# A nanobody against 3-dehydroquinate dehydratase

The target is 3-dehydroquinate dehydratase from Hydrogenobaculum sp., an enzyme of the shikimate pathway.

Target sequence: MKIAIPITDENFDEVLLKARNADILEFRVDSFTNKDISFVSGLLKKAKENGFETILTIRSEKEGGAYVENRVEMFEKLMPLSDYTDIELSSTDIIAYISRLSKEYNKKLIVSYHNFEMTPANFVIKETIREALRYGDIPKIALKANSYEDVARLMCSAIDIKTPKILISMGEFGKISRIAGFIFGSFISYAYLEKPNAPGQLSLEEMLKLKEMFYLR

Starting nanobody: EVQLVESGGGLVQPGGSLTLSCAASGFTVSDYITAWYRQAPGKKRELVAGIFQGGKTYYMDSVKGRFTISRDNAKNSVYLQMNSLRAEDTAVYYCATLLVYSRGGRLRRKLLWGQGTLVTVSS

Folding the sequences together gives this model.
């Protein structure tokens, strides 16, 4: 199980020191103050110099991010500098192109889907994963859990899918999924450094303690 | 064998100045991020200032404009110039370098710490 920290350009130098025990930095470029490509490139290189893997994420407005005027150009220029790139399944206008770029650059592509309101029926979950796999290497499924049953439904719906995946039950009911998802094949879990961005998130410190407790070997 | 040794702490009056030194041995200090931390009695150790491999610096808000971190590559040392000192700057100051190393084919990170040097700001 790898631990990823979503970051912005705010206090980046301090972030590197505080996140030292994480595996991955997720660059939420949609949330950066400075979106200049050369500036973001420099930060990606700094992360790599310090031994972090990186996820390039320019989250679409439709799935909780912000508008970025030159989004496609940023993917073109920044993907080669990253270990993973995240593209939303709902980004239907560019996803085929981004998928082709990832293969040309020989980079891993995370194809993400968010439902901020609910956990849909199990059939829908399985079809969403299958569709994500048409475009990329790693399906990422993040669904709002309105009960503990919703958590179980997500985790169990994905258990038969043997490819690497990322499974998140969002909200307070879903907190357990951030550590338990590994048993169901979720290989990346996201933690926060200072304060949560949303209910149900675990801090890096909490995640490290739980990982040591449950995954001793 | 890698080591950091701090020096330059002492007693100083409010508004005074002090220069802390951090000498690195066993590794090239400019290959890694080096930072100063401080720990006041009964408080957690906190980041103060840092310097990147390429020389870019950063500071916590409470010390910006008063403290300057610098590096001398020829002496393999990092410095903290502290000006306009205040009583709340009283702490043990630690130098730390973020070492990056390979273990089992994977990159790892750990902070290498010095022993600390005491700074007391008192009337």

The site centres on two target helices and the loops after them. One helix carries hydrophobic L16 and L17 beside acidic D13 and E14, and leads into the R20–D23 loop. The other ends at N50, followed by G51 and F52. Target E205 and K209 lie on a separate helix.

All structures and binding effects here are computed, not measured. Numbering is sequential along each chain, without an antibody scheme. Every mutant is made from and compared with the template, the best design so far. From here on, residues belong to the binder unless marked as the target's.

## The CDR loops across the site

F52K with Y58I — predicted call: far worse. In the template, both CDR2 rings lie against target D13, with F52 also covering target L16 and Y58 covering target L17. The mutant has no reliable placement. A charge beside these leucines may be costly, as may losing the rings.

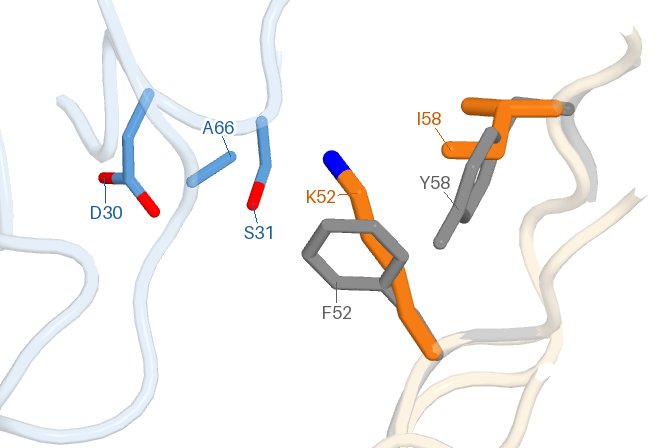
F52K and Y58I near target D30, S31 and A66 (blue), with the template laid onto the new pose, old side chains gray and new ones orange. These views use one predicted model apiece and draw its polar contacts as dashes; the text counts only contacts that most of the models share.

For the Q53I, Y101R mutant, predicted affinity declines sharply. Q53 hydrogen-bonds to target N50, which isoleucine's side chain cannot do, while Y101 has no stable contact. The lost bond is a plausible cause, but the new pose is too uncertain to tell.

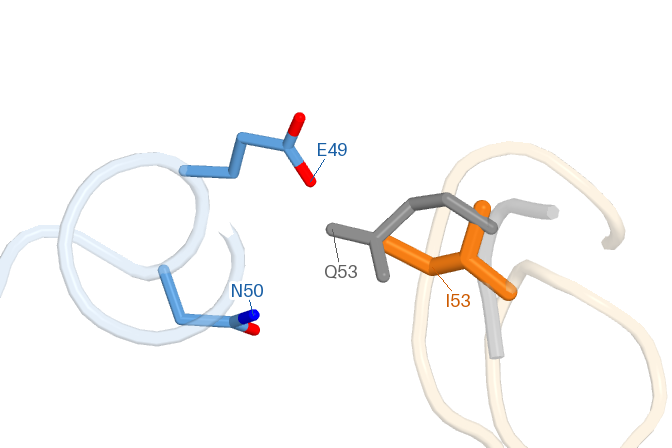
Q53I beside target E49 and N50.

Expected effect on affinity, R106K with R109Y: strongly detrimental. In CDR3, R106 pairs with target D23, and R109 hydrogen-bonds to the backbone of target R20, A22, N50 and G51. Tyrosine probably cannot bridge the loops this way, and no dependable pose emerges.

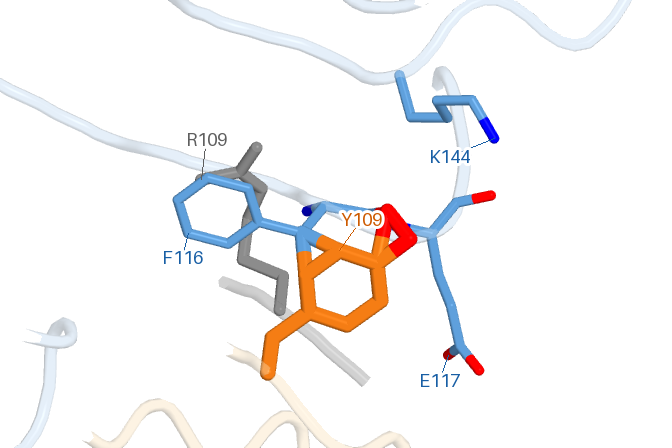
R109Y near target F116, E117 and K144, with the template overlaid on the new pose.

If F52W and R109N were made, binding would be expected to suffer. Tryptophan adds bulk where F52 meets target D13, L16 and K46, and asparagine is probably too short for arginine's backbone partners. Neither can be placed with confidence.

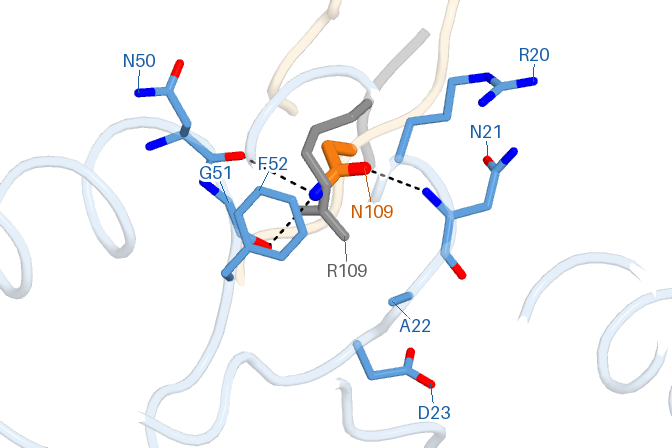
R109N with target R20–D23 and N50–F52.

Q53T with L107R — predicted call: worse. Threonine shortens the side chain that reaches target N50, and arginine replaces a leucine resting on target G51. The pose is unresolved, and the two effects cannot be separated.

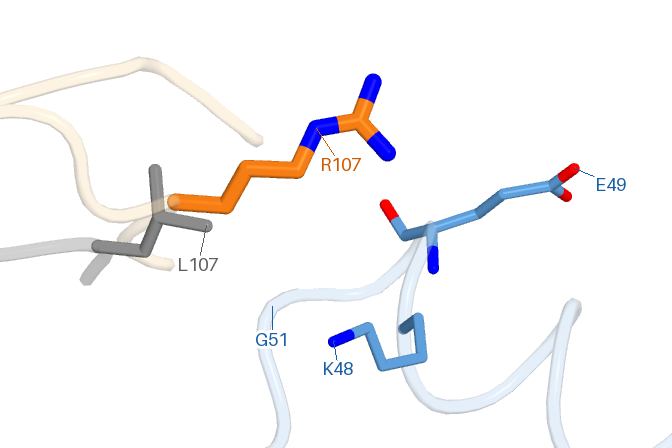
L107R beside target K48, E49 and G51.

For the Y32H, V100Y mutant, modelled affinity falls steeply. Y32 in CDR1 has no lasting contact, whereas V100 sits against target N50. A tyrosine might crowd that spot, though there is no trustworthy pose to show it.

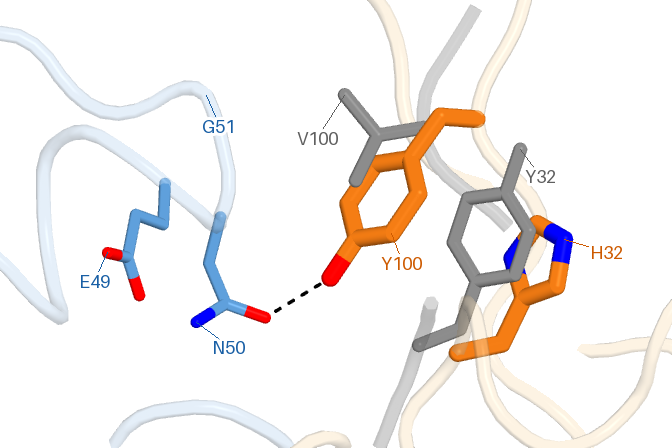
V100Y and Y32H with target E49, N50 and G51.

Expected effect on affinity, Y32H with Q53R: probably detrimental. Position 32 stays disengaged, and R53 only grazes target N50, losing glutamine's hydrogen bond. F52 trades target L16 and K46 for L17. A new salt bridge from framework K44 to target E205 apparently does not compensate.

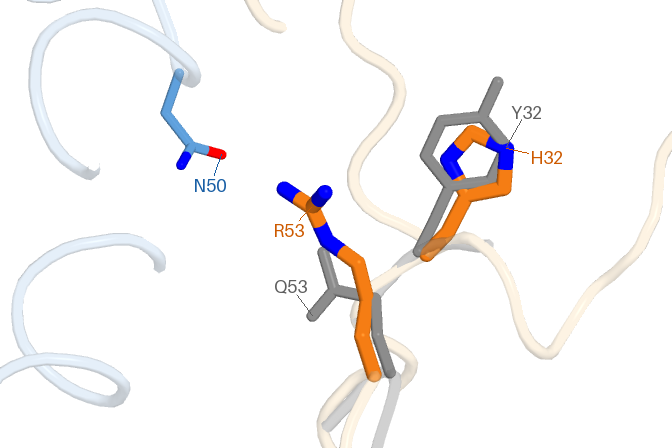
Q53R and Y32H with target N50, the template overlaid on the new pose.

## Charged side chains around the target loops

If K56N and R109M were made, predicted binding would be badly compromised. Asparagine removes a positive charge close to target K46, which might help. Methionine, however, offers none of R109's side-chain hydrogen-bond donors, and the mutant finds no convincing pose.

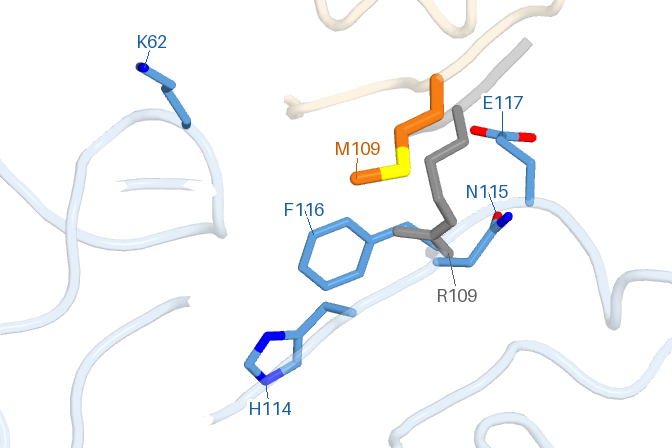
R109M near target K62 and H114–E117, with the template overlaid on the new pose.

R109K with L111D — predicted call: far better. Lysine keeps the hydrogen bonds to the backbone of target R20 and A22, while giving up those to target N50 and G51. L111 merely leaned on target R20, and aspartate adds a salt bridge to it.

In the framework, Y37 gains a hydrogen bond to the backbone of target L17, and K44 pairs with target E205. K56 also loses its close approach to target K46. Better charge matching plausibly explains the gain, though neither mutation is tested alone. This mutant becomes the template.

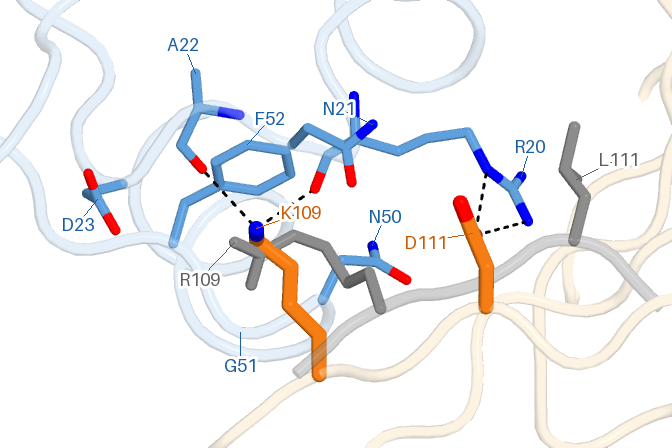
R109K and L111D with target R20–D23 and N50–F52.

## The surface between target L17 and N50

For the F52L, V100A mutant, predicted affinity drops sharply. F52 covers target D13, L16 and L17, and V100 touches target N50. Shrinking both may remove too much packing, and the binder's position becomes uncertain.

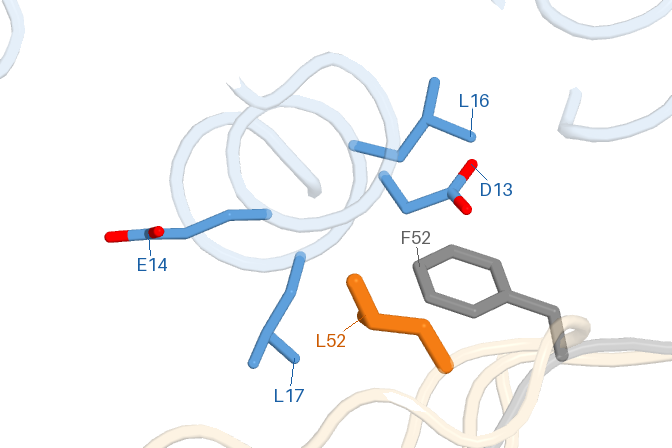
F52L beside target D13, E14, L16 and L17.

Expected effect on affinity, L98Q with V100N: strongly detrimental. Nonpolar side chains against target R20 and N50 become amides, and no reliable pose results. Burying amides without good hydrogen-bond partners could be the cost.

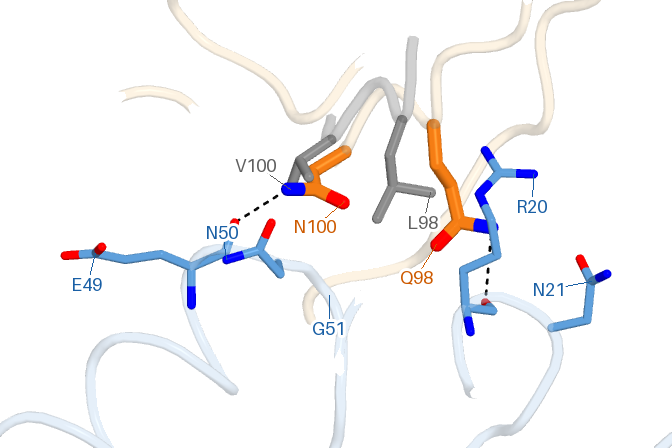
V100N and L98Q with target R20, N21 and E49–G51.

If I33S and T97Y were made, computed binding would be much weaker. Serine removes the hydrophobic bulk that I33 sets against target L16 and N50, while tyrosine enlarges a residue that only brushes target R20. Either could explain the ill-defined pose.

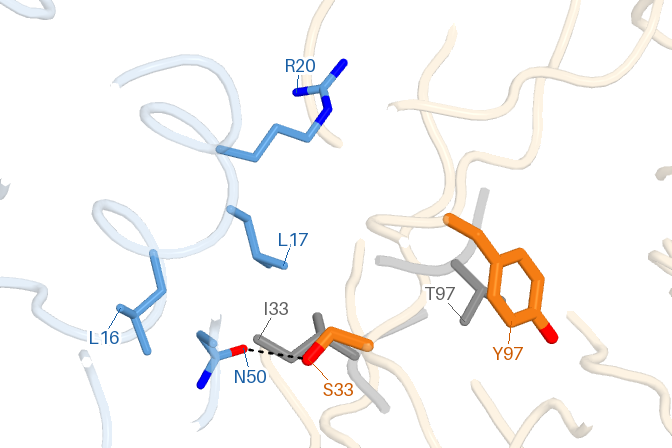
I33S and T97Y with target L16, L17, R20 and N50.

L98Y with L107R — predicted call: better. Y98 keeps leucine's contact with target R20, and adds packing on target L17 and a hydrogen bond to its backbone, which Y37 relinquishes. Where L107 hardly reached target K48 and G51, R107 lies against both and bonds to the backbone of target K48. Longer side chains with polar tips seem to suit these spots. Both mutations enter the template.

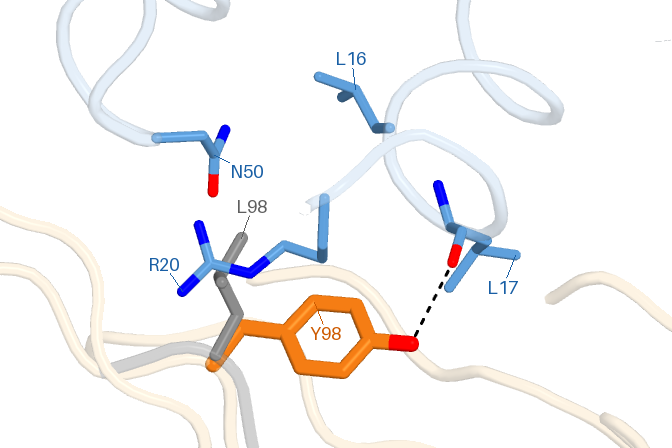
L98Y with target L16, L17, R20 and N50.

## CDR2 and CDR3 along the target's D13–R20 stretch

For the Y32F, F52L mutant, predicted affinity holds about steady. Position 32 still has no stable partner. L52 keeps target D13 and L17 but loses target L16, while I33 picks up target L17. The ring at 52 appears dispensable here, but the template is unchanged.

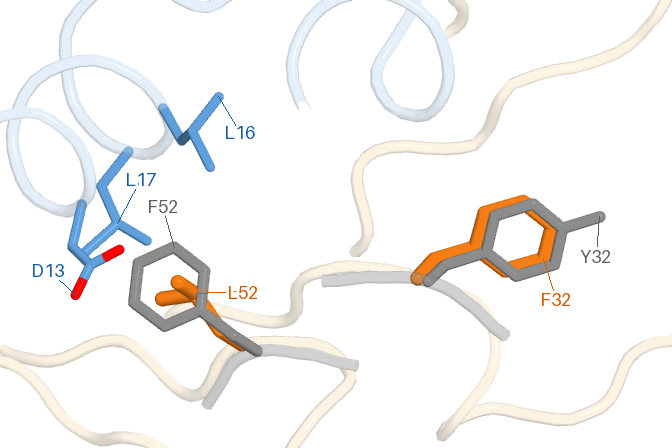
F52L and Y32F with target D13, L16 and L17.

Expected effect on affinity, F52L with K110S: detrimental. L52 again loses target L16, and position 110 only skims target R20 before and after. Elsewhere, K56 leaves target D13 and V100 leaves target G51. The preceding mutant casts suspicion on K110S, but that position's contacts do not explain the decline.

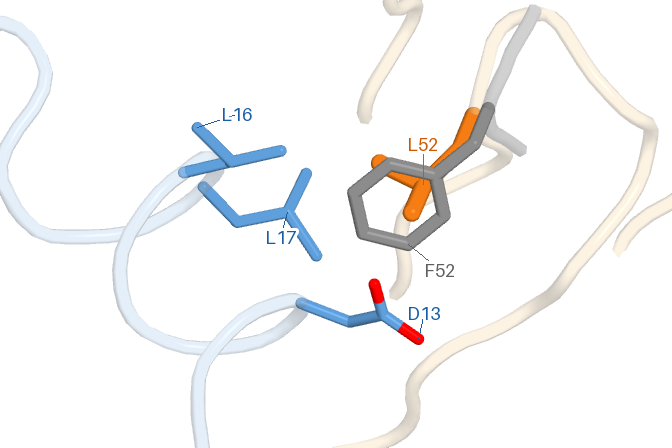
F52L beside target D13, L16 and L17.

If F52L and Y58L were made, binding would be expected to improve. L52 retains only target D13. Position 58 moves from target E14 and L17 to target D13 and L17, and framework L47 regains target L17. The smaller side chains may fit this helix better together. F52L brought no gain in its other pairings, which points to Y58L or the combination. Both are carried forward.

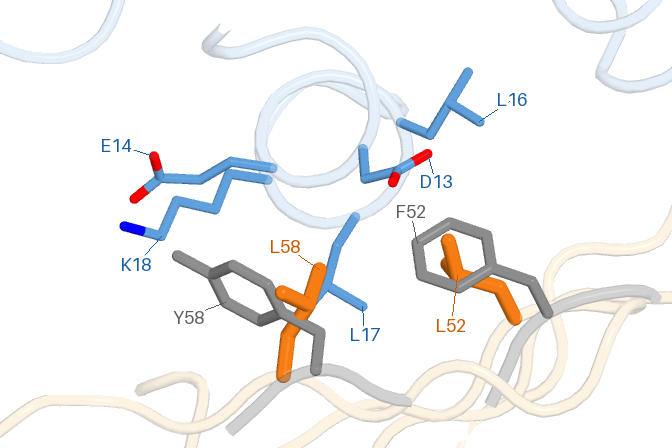
Y58L and F52L with target D13, E14 and L16–K18.

L58M with Y98D — predicted call: far worse. Methionine keeps leucine's contacts and adds target E14. Aspartate gives up tyrosine's hold on target L17 and R20 for a hydrogen bond to target N21. The binder shifts, and Q53 loses its bond to target N50. Removing the tyrosine looks the likelier cause.

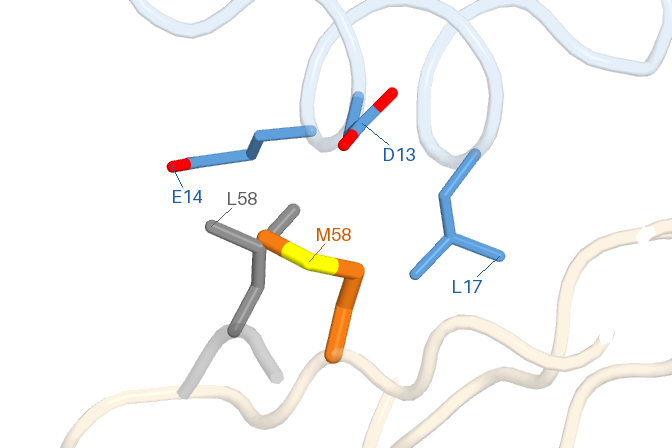
L58M beside target D13, E14 and L17.

For the Q53Y, Y98G mutant, modelled affinity declines steeply. Glycine deletes the side chain spanning target L17 and R20, while a bulky ring replaces the amide bonded to target N50. Both attachments are probably disturbed, and no clear pose remains.

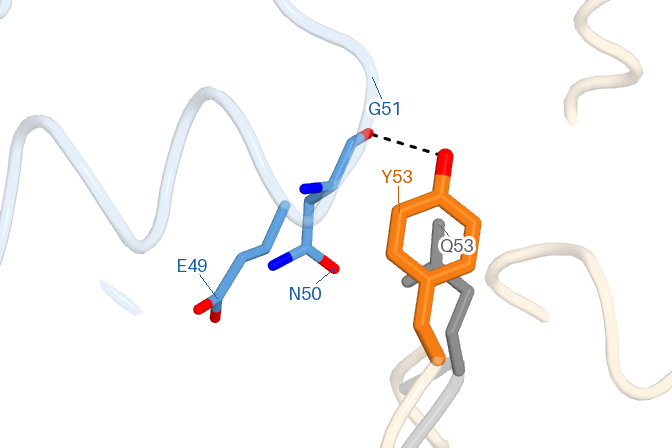
Q53Y near target E49, N50 and G51, with the template overlaid on the new pose.

Expected effect on affinity, L52F with D111L: detrimental. Both restore starting residues. F52 recovers target L16 and L17, although I33 loses the former and L58 the latter. L111 scarcely touches target R20 and cannot form the salt bridge, a loss consistent with that charge pair mattering.

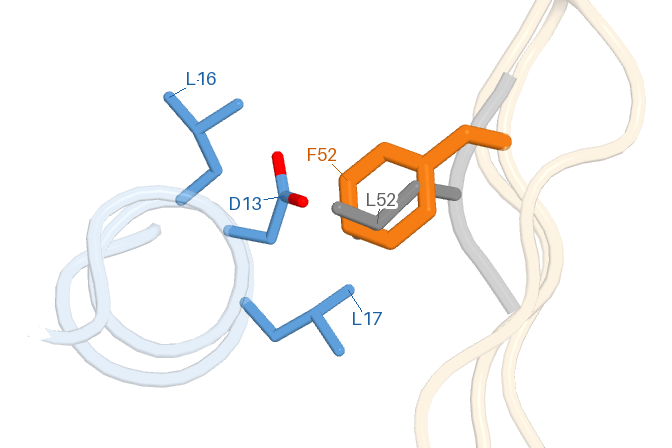
L52F beside target D13, L16 and L17.

## The interface as a whole

The best design carries F52L, Y58L, L98Y, L107R, R109K and L111D. Its interface is confidently modelled, and it is predicted to bind far better than the starting nanobody.

Final sequence: EVQLVESGGGLVQPGGSLTLSCAASGFTVSDYITAWYRQAPGKKRELVAGILQGGKTLYMDSVKGRFTISRDNAKNSVYLQMNSLRAEDTAVYYCATYLVYSRGGRRRKKDLWGQGTLVTVSS

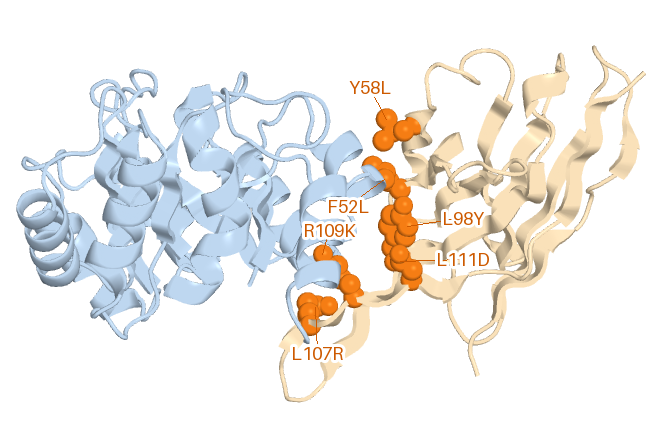
The final complex, with the target pale blue, the binder pale orange and side chains that differ from the start as orange spheres.

The predictions favor a CDR3 that engages target R20 and the nearby backbone. That means aspartate at 111 for the salt bridge, a long, positive hydrogen-bond donor such as lysine at 109, and tyrosine at 98 to span target L17 and R20. Around target K48–G51, they favor glutamine at 53, valine at 100 and arginine at 107. Along target D13–L17, they favor aliphatic side chains: isoleucine at 33 and leucines at 52 and 58. Framework L47 adds packing, while K56 and K44 pair with target D13 and E205 respectively.

Mutations come in pairs throughout, so these single-position preferences are inferences. With that limit, the predictions argue against uncharged residues at 109, against glutamine, aspartate or glycine at 98, and against giving up the acid at 111. Every mutant that replaces Q53 or V100 also fares worse or probably worse, so their contacts with target N50 are best preserved.